# Tuning a minibinder along a strand of Fluffing protein

The binder covered a short β-strand and its neighboring loops on Fluffing protein, from Enterobacteriaceae. This surface offered backbone groups for hydrogen bonding, nonpolar leucine and valine side chains, and a scattering of arginines and glutamates.

Target sequence, possibly one domain of the protein: MGSDAKNLMSDGNVQIVKTGEVIGATQLTEGELIVEAGARAENTVVTGAGWLKVATGGIAKCTQYGNNGTLSVSDGAIATDIVQSEGGAISLSTLATVNGRHPEGEFSVDQGYACGLLLENGGNLRVLEGHRAEKNYSRSRGWPVGQWDNLSGRGR

Starting minibinder, 67 residues long: MFLKRYESDDGSAIVDVYRKTNESGESWYEGYLFDKNTDDYELYVLPAYMTADEVYQRIINNYKERQ

Computed backbone of the complex, before any changes:
């Protein structure tokens, strides 16, 4: 897949990127793109009923997700330089490694510390015991009241 | 505003559902799942057009898929 070509996933199929493979420029509007250990997806755009799943050991780079598109980043998976637009849903735990931006600022999860996430439209964050999540980002309410006690991953 | 506490059918998790509203009048749900076995917790943010029961079902289904 060169920079001038697009990989279109619009019919509900599942595509798996296997160890050693790299896929680029996927337009994912309906279906699942699964990035396995040792595989990489670059420049994926996820909207509609599309679902990019980055498995443990997999890497996503420059993913854009919005308009109901879903990005799942497994424990031990990496997703860098990602961009969330309105309606994008991200699902991850504090064992994932991510960095990116959304309309209100930058966000990251690294080494058990989740900062600045914007959770919407079914997005979720699992905070493991002993990990932290902080609600200090500009306008977002993705973690609005969860900081009653935040030295560990426990709520309330 | 706290709405309801749910317990999963197998007793492994408790889910507290809140409805939040900001100064602009926008509303959304926040759901907190507490995993009794691991002491991890999960935060879900879900849109206001859902019902509390639908929020719970979305959360518990996602939790079960991970188990």
């Amino acid at each position: 897949m060169g920079s001038d070509a697009k990989n279109l996933m619009s019919d509900g199929n599942v595509q798996i990127v296997k160890t050693g493979e790299v896929i680029g420029a996927t337009q994912l509007t309906e279906g699942e793109l699964i990035v396995e250990a040792g595989a990489r997806a670059e420049n994926t755009v996820v909207t509609g009923a599309g679902w990019l799943k980055v498995a443990t050991g997999g890497i996503a780079k420059c993913t854009q997700y919005g308009n109901n598109g879903t990005l799942s980043v497994s424990d031990g998976a990496i997703a860098t330089d990602i961009v969330q637009s309105e309606g994008g849903a991200i699902s991850l735990s504090t064992l994932a490694t991510v960095n990116g931006r959304h309309p209100e600022g930058e966000f990251s999860v690294d080494q058990g510390y989740a900062c600045g996430l914007l959770l919407e439209n079914g997005g979720n964050l699992r905070v493991l015991e002993g990990h932290r999540a902080e609600k200090n980002y500009s306008r977002s309410r993705g973690w609005p009241v969860g900081q009653w006690d935040n030295l560990s991953g426990r709520g309330r | 505003m706290f709405l309801k506490r749910y317990e999963s059918d197998d007793g492994s998790a408790i889910v507290d559902v809140y409805r939040k509203t900001n100064e602009s009048g926008e509303s959304w749900y926040e759901g907190y799942l507490f995993d009794k076995n691991t002491d991890d917790y999960e935060l879900y943010v879900l849109p206001a057009y859902m019902t509390a029961d639908e929020v719970y079902q979305r959360i518990i289904n996602n939790y079960k898929e991970r188990q």

All structures and binding effects described here were computed, and none were measured.

In the starting model, the binder's fourth strand ran alongside the target's strand. Backbone hydrogen bonds joined binder Tyr41 to target Val127, binder Leu43 to target Leu125, and binder Val45 to target Gly122 and Gly123. Each candidate was made by swapping binder residues in the best design so far.

## 1. V45L and L46Q

On the binder's fourth strand, Val45 rested against target Leu119 and Glu120, while its neighbor Leu46 only grazed target Gly122. The prediction was that V45L and L46Q together may render the binder far less potent at binding than the starting design, and both were dropped.

No reliable bound structure emerged. A longer side chain at position 45 might have crowded the strand pairing, or a polar one at 46 might have loosened local packing, but the swaps were not tested separately.

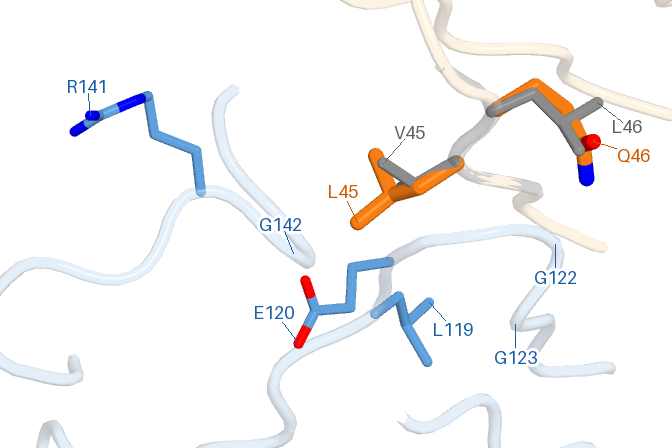
V45L and L46Q laid onto the earlier design's pose, with old side chains gray, new ones orange, and target residues including Leu119, Glu120, Gly122 and Gly123 blue. These views use one predicted model apiece and draw its polar contacts as dashes; the text goes by what most predictions agree on, which may be fewer bonds.

## 2. D40E

Binder Asp40, on the same strand, formed a salt bridge with target Arg126, touched target Leu128 and hydrogen-bonded to the backbone of target Glu129. The predicted interaction between the target and the D40E variant suffered, so aspartate stayed.

The candidate could not be placed with confidence. Glutamate keeps the charge but adds a methylene group, which suggested that the carboxylate's exact reach mattered.

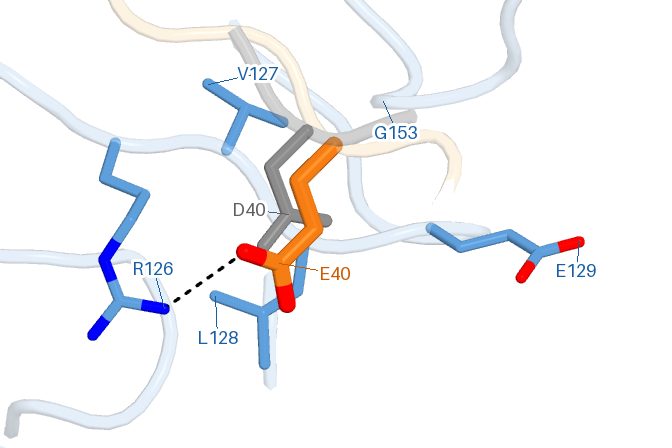
D40E beside target Arg126, Leu128 and Glu129.

## 3. W28Y

Trp28, on the binder's third strand, had no consistent contact with the target. Relative to the starting design, W28Y seemed to disfavor complex formation in the model and was set aside.

The new binding arrangement was uncertain, and the contacts did not explain the loss. The larger ring may have helped support the binder's own fold.

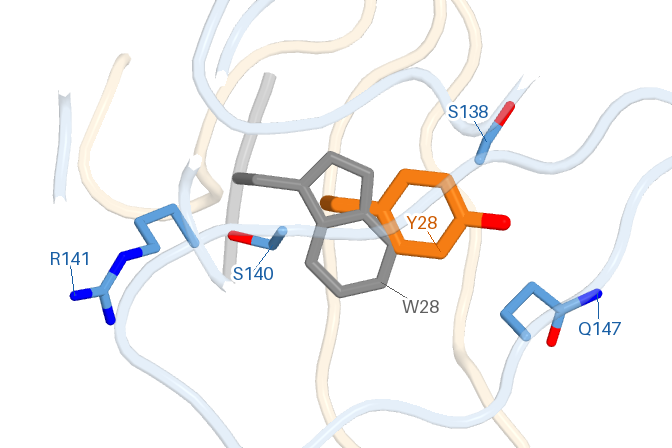
W28Y with target Ser138, Ser140, Arg141 and Gln147.

## 4. D40L

This swap returned to binder Asp40, with its salt bridge to target Arg126 and hydrogen bond to the backbone of target Glu129. D40L greatly weakened predicted affinity and was discarded.

Again there was no dependable model of the complex. Leucine branches much as aspartate does, but its side chain can make neither polar interaction. Taken with D40E, this suggested that the site needed both the charge and the short length.

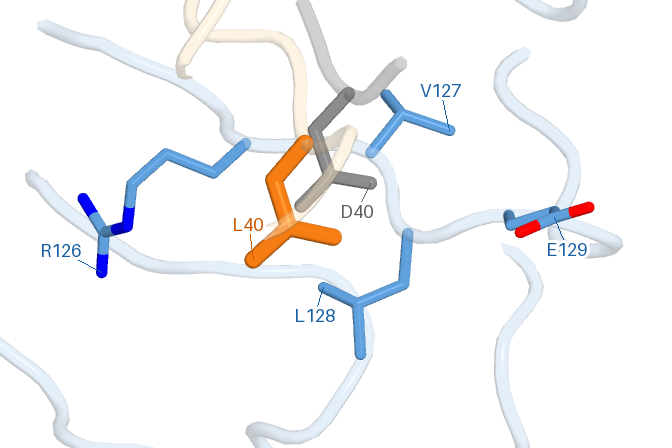
D40L near target Arg126, Val127, Leu128 and Glu129.

## 5. E42V

Glu42, on the binder's fourth strand, lay against target Arg126. The calculation indicated that E42V may make the binder less potent at binding, so the starting design stood.

The bound position remained unresolved. Valine generally suits strands, but that probably could not make up for removing a long, acidic neighbor of the arginine.

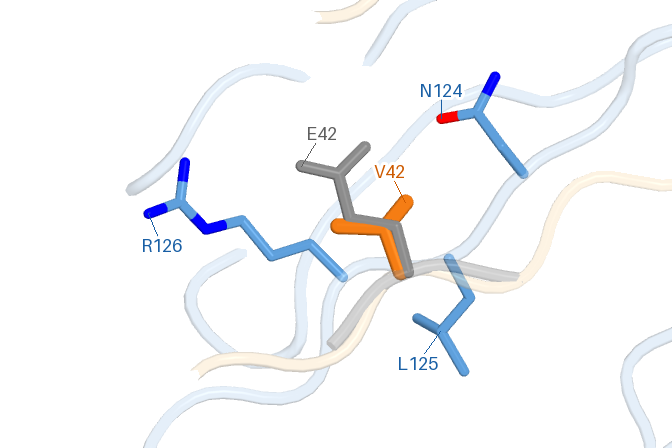
E42V opposite target Asn124, Leu125 and Arg126.

## 6. R66P

Arg66, in the binder's helix, touched target Arg126, bringing like charges close together. The modelled interaction suffered with R66P, and arginine was retained.

The prediction settled on no clear complex. Any relief from repulsion may have been outweighed by lost packing or by disruption of the helix, since proline cannot donate a backbone hydrogen bond.

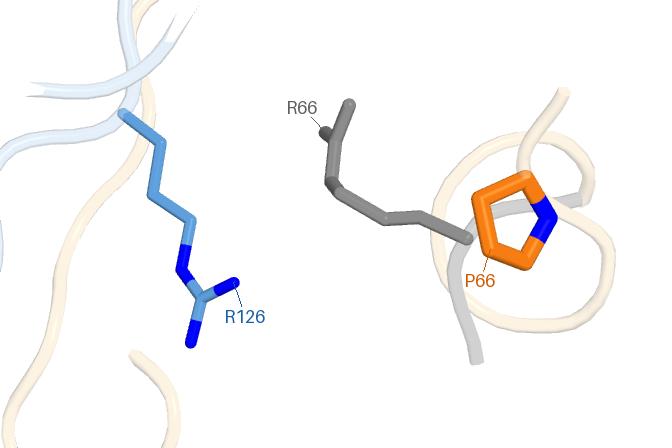
R66P with target Arg126.

## 7. R5W

Arg5, on the binder's first strand, made no lasting contact with the target. Relative to the starting design, R5W seemed to favor complex formation in the model, and this candidate became the best design so far.

The tryptophan had no regular target partner either, so direct contacts left the gain unexplained.

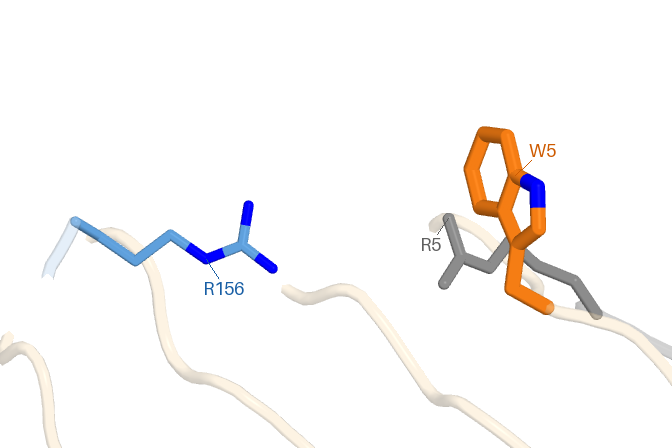
R5W with target Arg156.

## 8. D39K and Y41V

On the fourth strand, binder Asp39 touched target Glu129. Binder Tyr41 paired its backbone with target Val127 and leaned on that residue and target Leu151. Together, D39K and Y41V improved predicted affinity, and both were carried forward with R5W.

Binder Lys39 still touched target Glu129. Binder Val41 kept the backbone pairing and met target Leu151 and Gly153, while binder Trp5 now reached target Arg156. Removing an acid beside a glutamate may have eased repulsion, and valine may have steadied the strand, but neither swap could be credited alone.

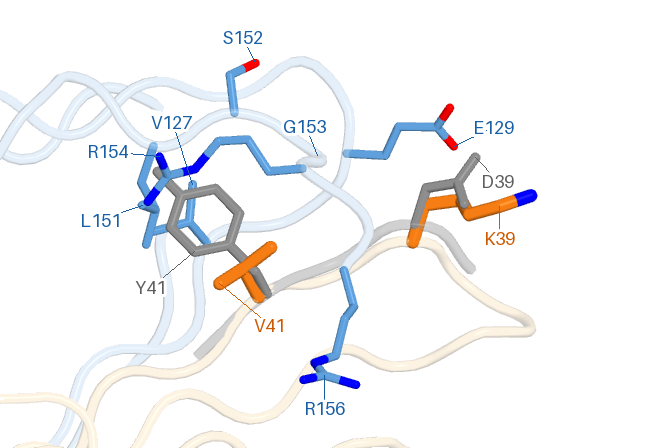
D39K and Y41V with target Val127, Glu129, Leu151, Gly153 and Arg156.

## 9. D16P

Asp16, on the binder's second strand, sat against target Arg156 in a salt bridge. D16P was predicted to leave the binder about as potent at binding as the best design so far, and it was not adopted.

Proline had no stable target contact. Binder Ile14 also lost touch with target Arg156, as did binder Tyr32 with target Leu151. These contacts apparently contributed little overall.

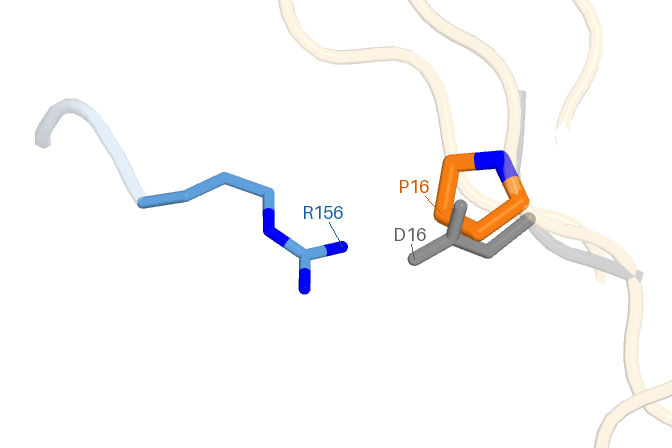
D16P with target Arg156.

## 10. Y44W

Tyr44, on the binder's fourth strand, rested on target Asn124. The predicted interaction between the target and the Y44W variant benefited greatly, making it the best design so far.

Binder Trp44 kept that contact, and binder Leu46 now settled against target Gly122. The broader indole ring probably covered the asparagine more fully and helped seat this end of the strand.

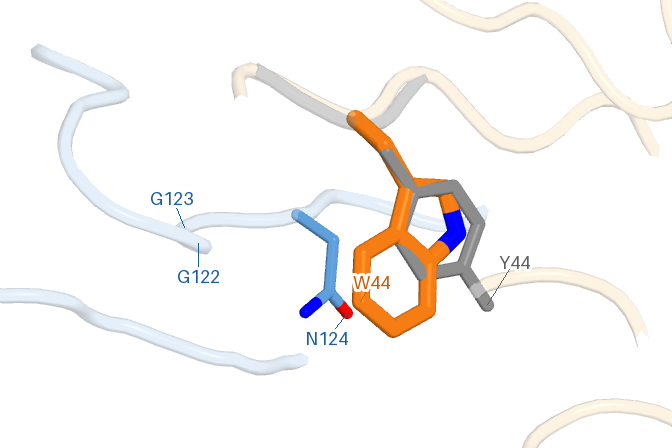
Y44W alongside target Gly122, Gly123 and Asn124.

## 11. W5R and Y29L

Neither Trp5 on the binder's first strand nor Tyr29 on its third consistently touched the target at this stage. Relative to the best design so far, W5R with Y29L seemed to leave modelled complex formation essentially unaffected, and neither was kept.

The new residues found no steady partners. Binder Trp28 gained contact with target Ser138, while binder Asp16 lost its salt bridge to target Arg156. Tryptophan at position 5 may have become dispensable, although Y29L could have masked the cost of removing it.

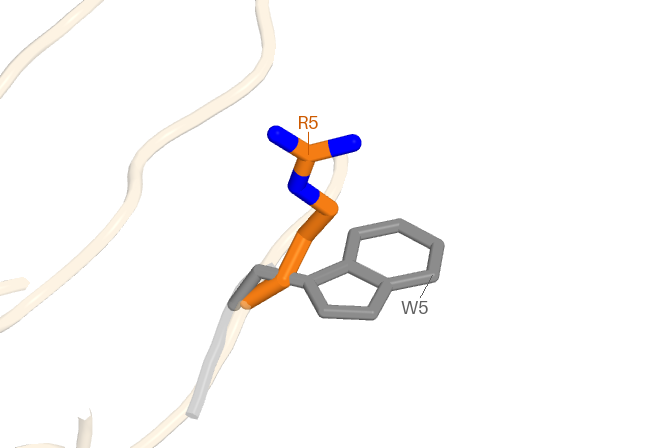
W5R, with no target residue near enough to be drawn.

## 12. K39R

Binder Lys39 lay against target Glu129. K39R left predicted affinity about as it was, so lysine remained.

Arginine preserved the contact and added a salt bridge to that glutamate. Such pairs can yield little net benefit because both charges must shed some water, which may have been the case here.

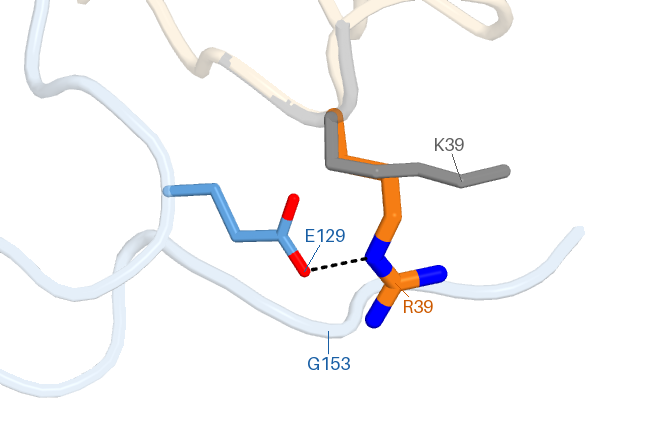
K39R with target Glu129 and Gly153.

## 13. L43F and W44V

Binder Leu43 nestled against target Leu119 and Trp148 while pairing with the backbone of target Leu125, and binder Trp44 covered target Asn124. The model suggested that L43F with W44V may render the binder far less potent at binding than the best design so far. Both were rejected.

The new residues kept those partners, and binder Phe43 also reached target Ser138 and Trp143. However, packing was lost between binder Asp40 and target Arg126, and between binder Leu46 and target Gly122. Phenylalanine may have displaced the strand, or valine may have covered too little surface, and the pair did not distinguish these possibilities.

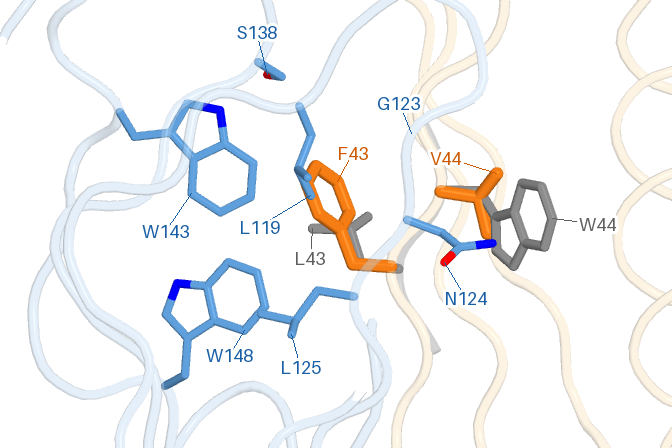
L43F and W44V among target Leu119, Asn124, Leu125, Ser138, Trp143 and Trp148.

## 14. F34L

Phe34, on the binder's third strand, leaned on target Arg156. The computed interaction was essentially unaffected by F34L, which was not carried forward.

Leucine made no persistent target contact, and the salt bridge from binder Asp16 to target Arg156 disappeared. As with D16P, engaging this arginine appeared optional.

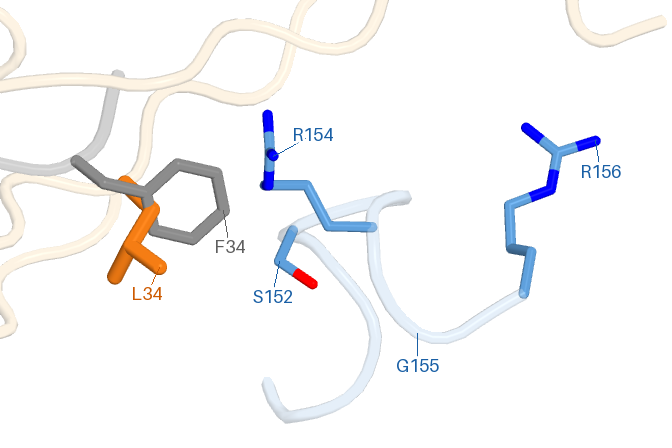
F34L with target Ser152, Arg154, Gly155 and Arg156.

## 15. D16W

Binder Asp16 still formed its salt bridge with target Arg156 in the best design so far. D16W seemed to leave predicted complex formation about the same, so aspartate was kept.

Despite its size, tryptophan did not reliably reach the target. Tolerance of both proline and tryptophan implied that the salt bridge mattered little.

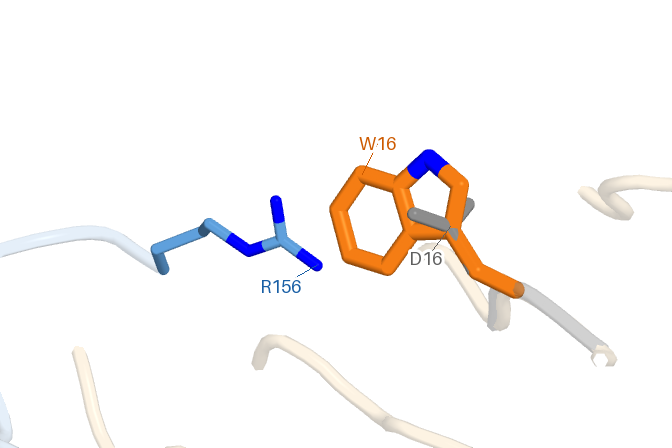
D16W with target Arg156.

## 16. V45W

Binder Val45 touched target Leu119, Glu120 and Ser138, with backbone hydrogen bonds to target Gly122 and Gly123. V45W weakened predicted affinity, and valine stayed.

Tryptophan kept the backbone bonds and touched target Leu119, Glu120 and Asn121. Meanwhile, binder Leu43 came away from target Leu119, and binder Leu46 from target Gly122. The extra bulk probably spoiled its neighbors' fit, a reading also compatible with the candidate containing V45L.

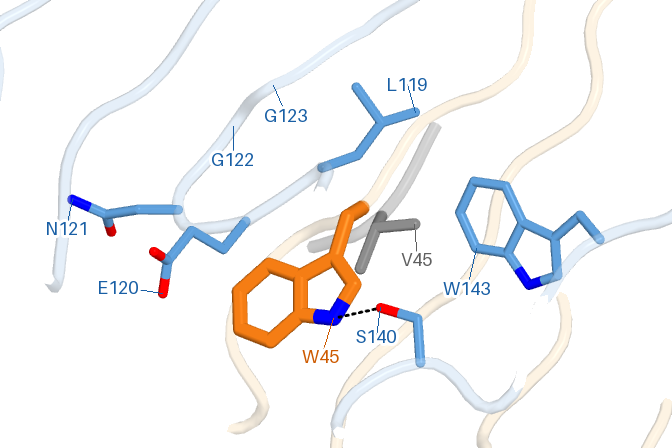
V45W near target Leu119, Glu120, Asn121, Gly122 and Gly123.

## 17. F34Y

This swap added a hydroxyl to binder Phe34, which lay against target Arg156. F34Y was predicted to leave the binder about equally potent at binding and was not adopted.

Tyrosine held the same contact, and its hydroxyl apparently added nothing useful at a position that had also tolerated leucine.

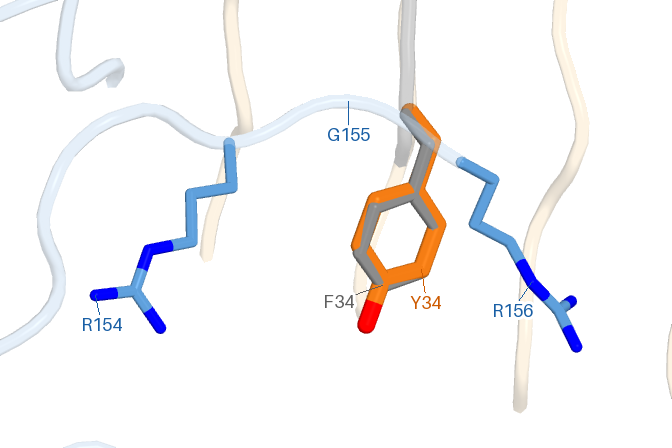
F34Y with target Arg154, Gly155 and Arg156.

## What this target wants from a binder

The best design overall was candidate 10, which carried R5W, D39K, Y41V and Y44W. It was predicted to bind far better than the start, with a confidently modelled interface.

Final sequence: MFLKWYESDDGSAIVDVYRKTNESGESWYEGYLFDKNTKDVELWVLPAYMTADEVYQRIINNYKERQ

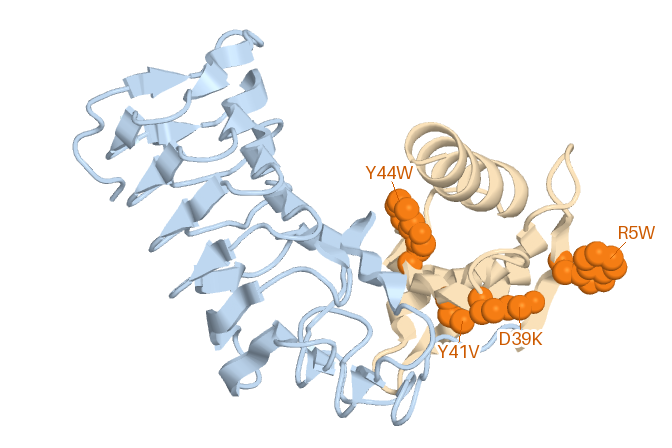
The whole final complex, with the target pale blue, the binder pale orange, and side chains that differ from the start as orange spheres.

The predictions favored a binder whose fourth strand paired with the target's backbone through Val41, Leu43 and Val45. Modest aliphatic side chains suited these positions, although the swaps at 41 and 43 were only tested alongside others. The clearest preferences were for a short acid at binder position 40, engaging target Arg126 and the backbone of target Glu129, and a broad aromatic ring at 44, over target Asn124.

They also favored keeping binder Glu42 and Arg66 against target Arg126, and binder Trp28, which touched target Arg139 and Val145 in the final model. Lysine and arginine served about equally at binder position 39, beside target Glu129. Binder positions 16 and 34, near target Arg156, tolerated change, while the benefit of binder Trp5 remained unexplained.

The models argued against lengthening or neutralizing binder Asp40, adding bulk at 45, or putting proline at 66. Phenylalanine at 43, valine at 44 and glutamine at 46 each belonged to a heavily disfavored pair. New contacts alone did not ensure better predicted binding, especially when neighboring residues on the paired strand lost theirs.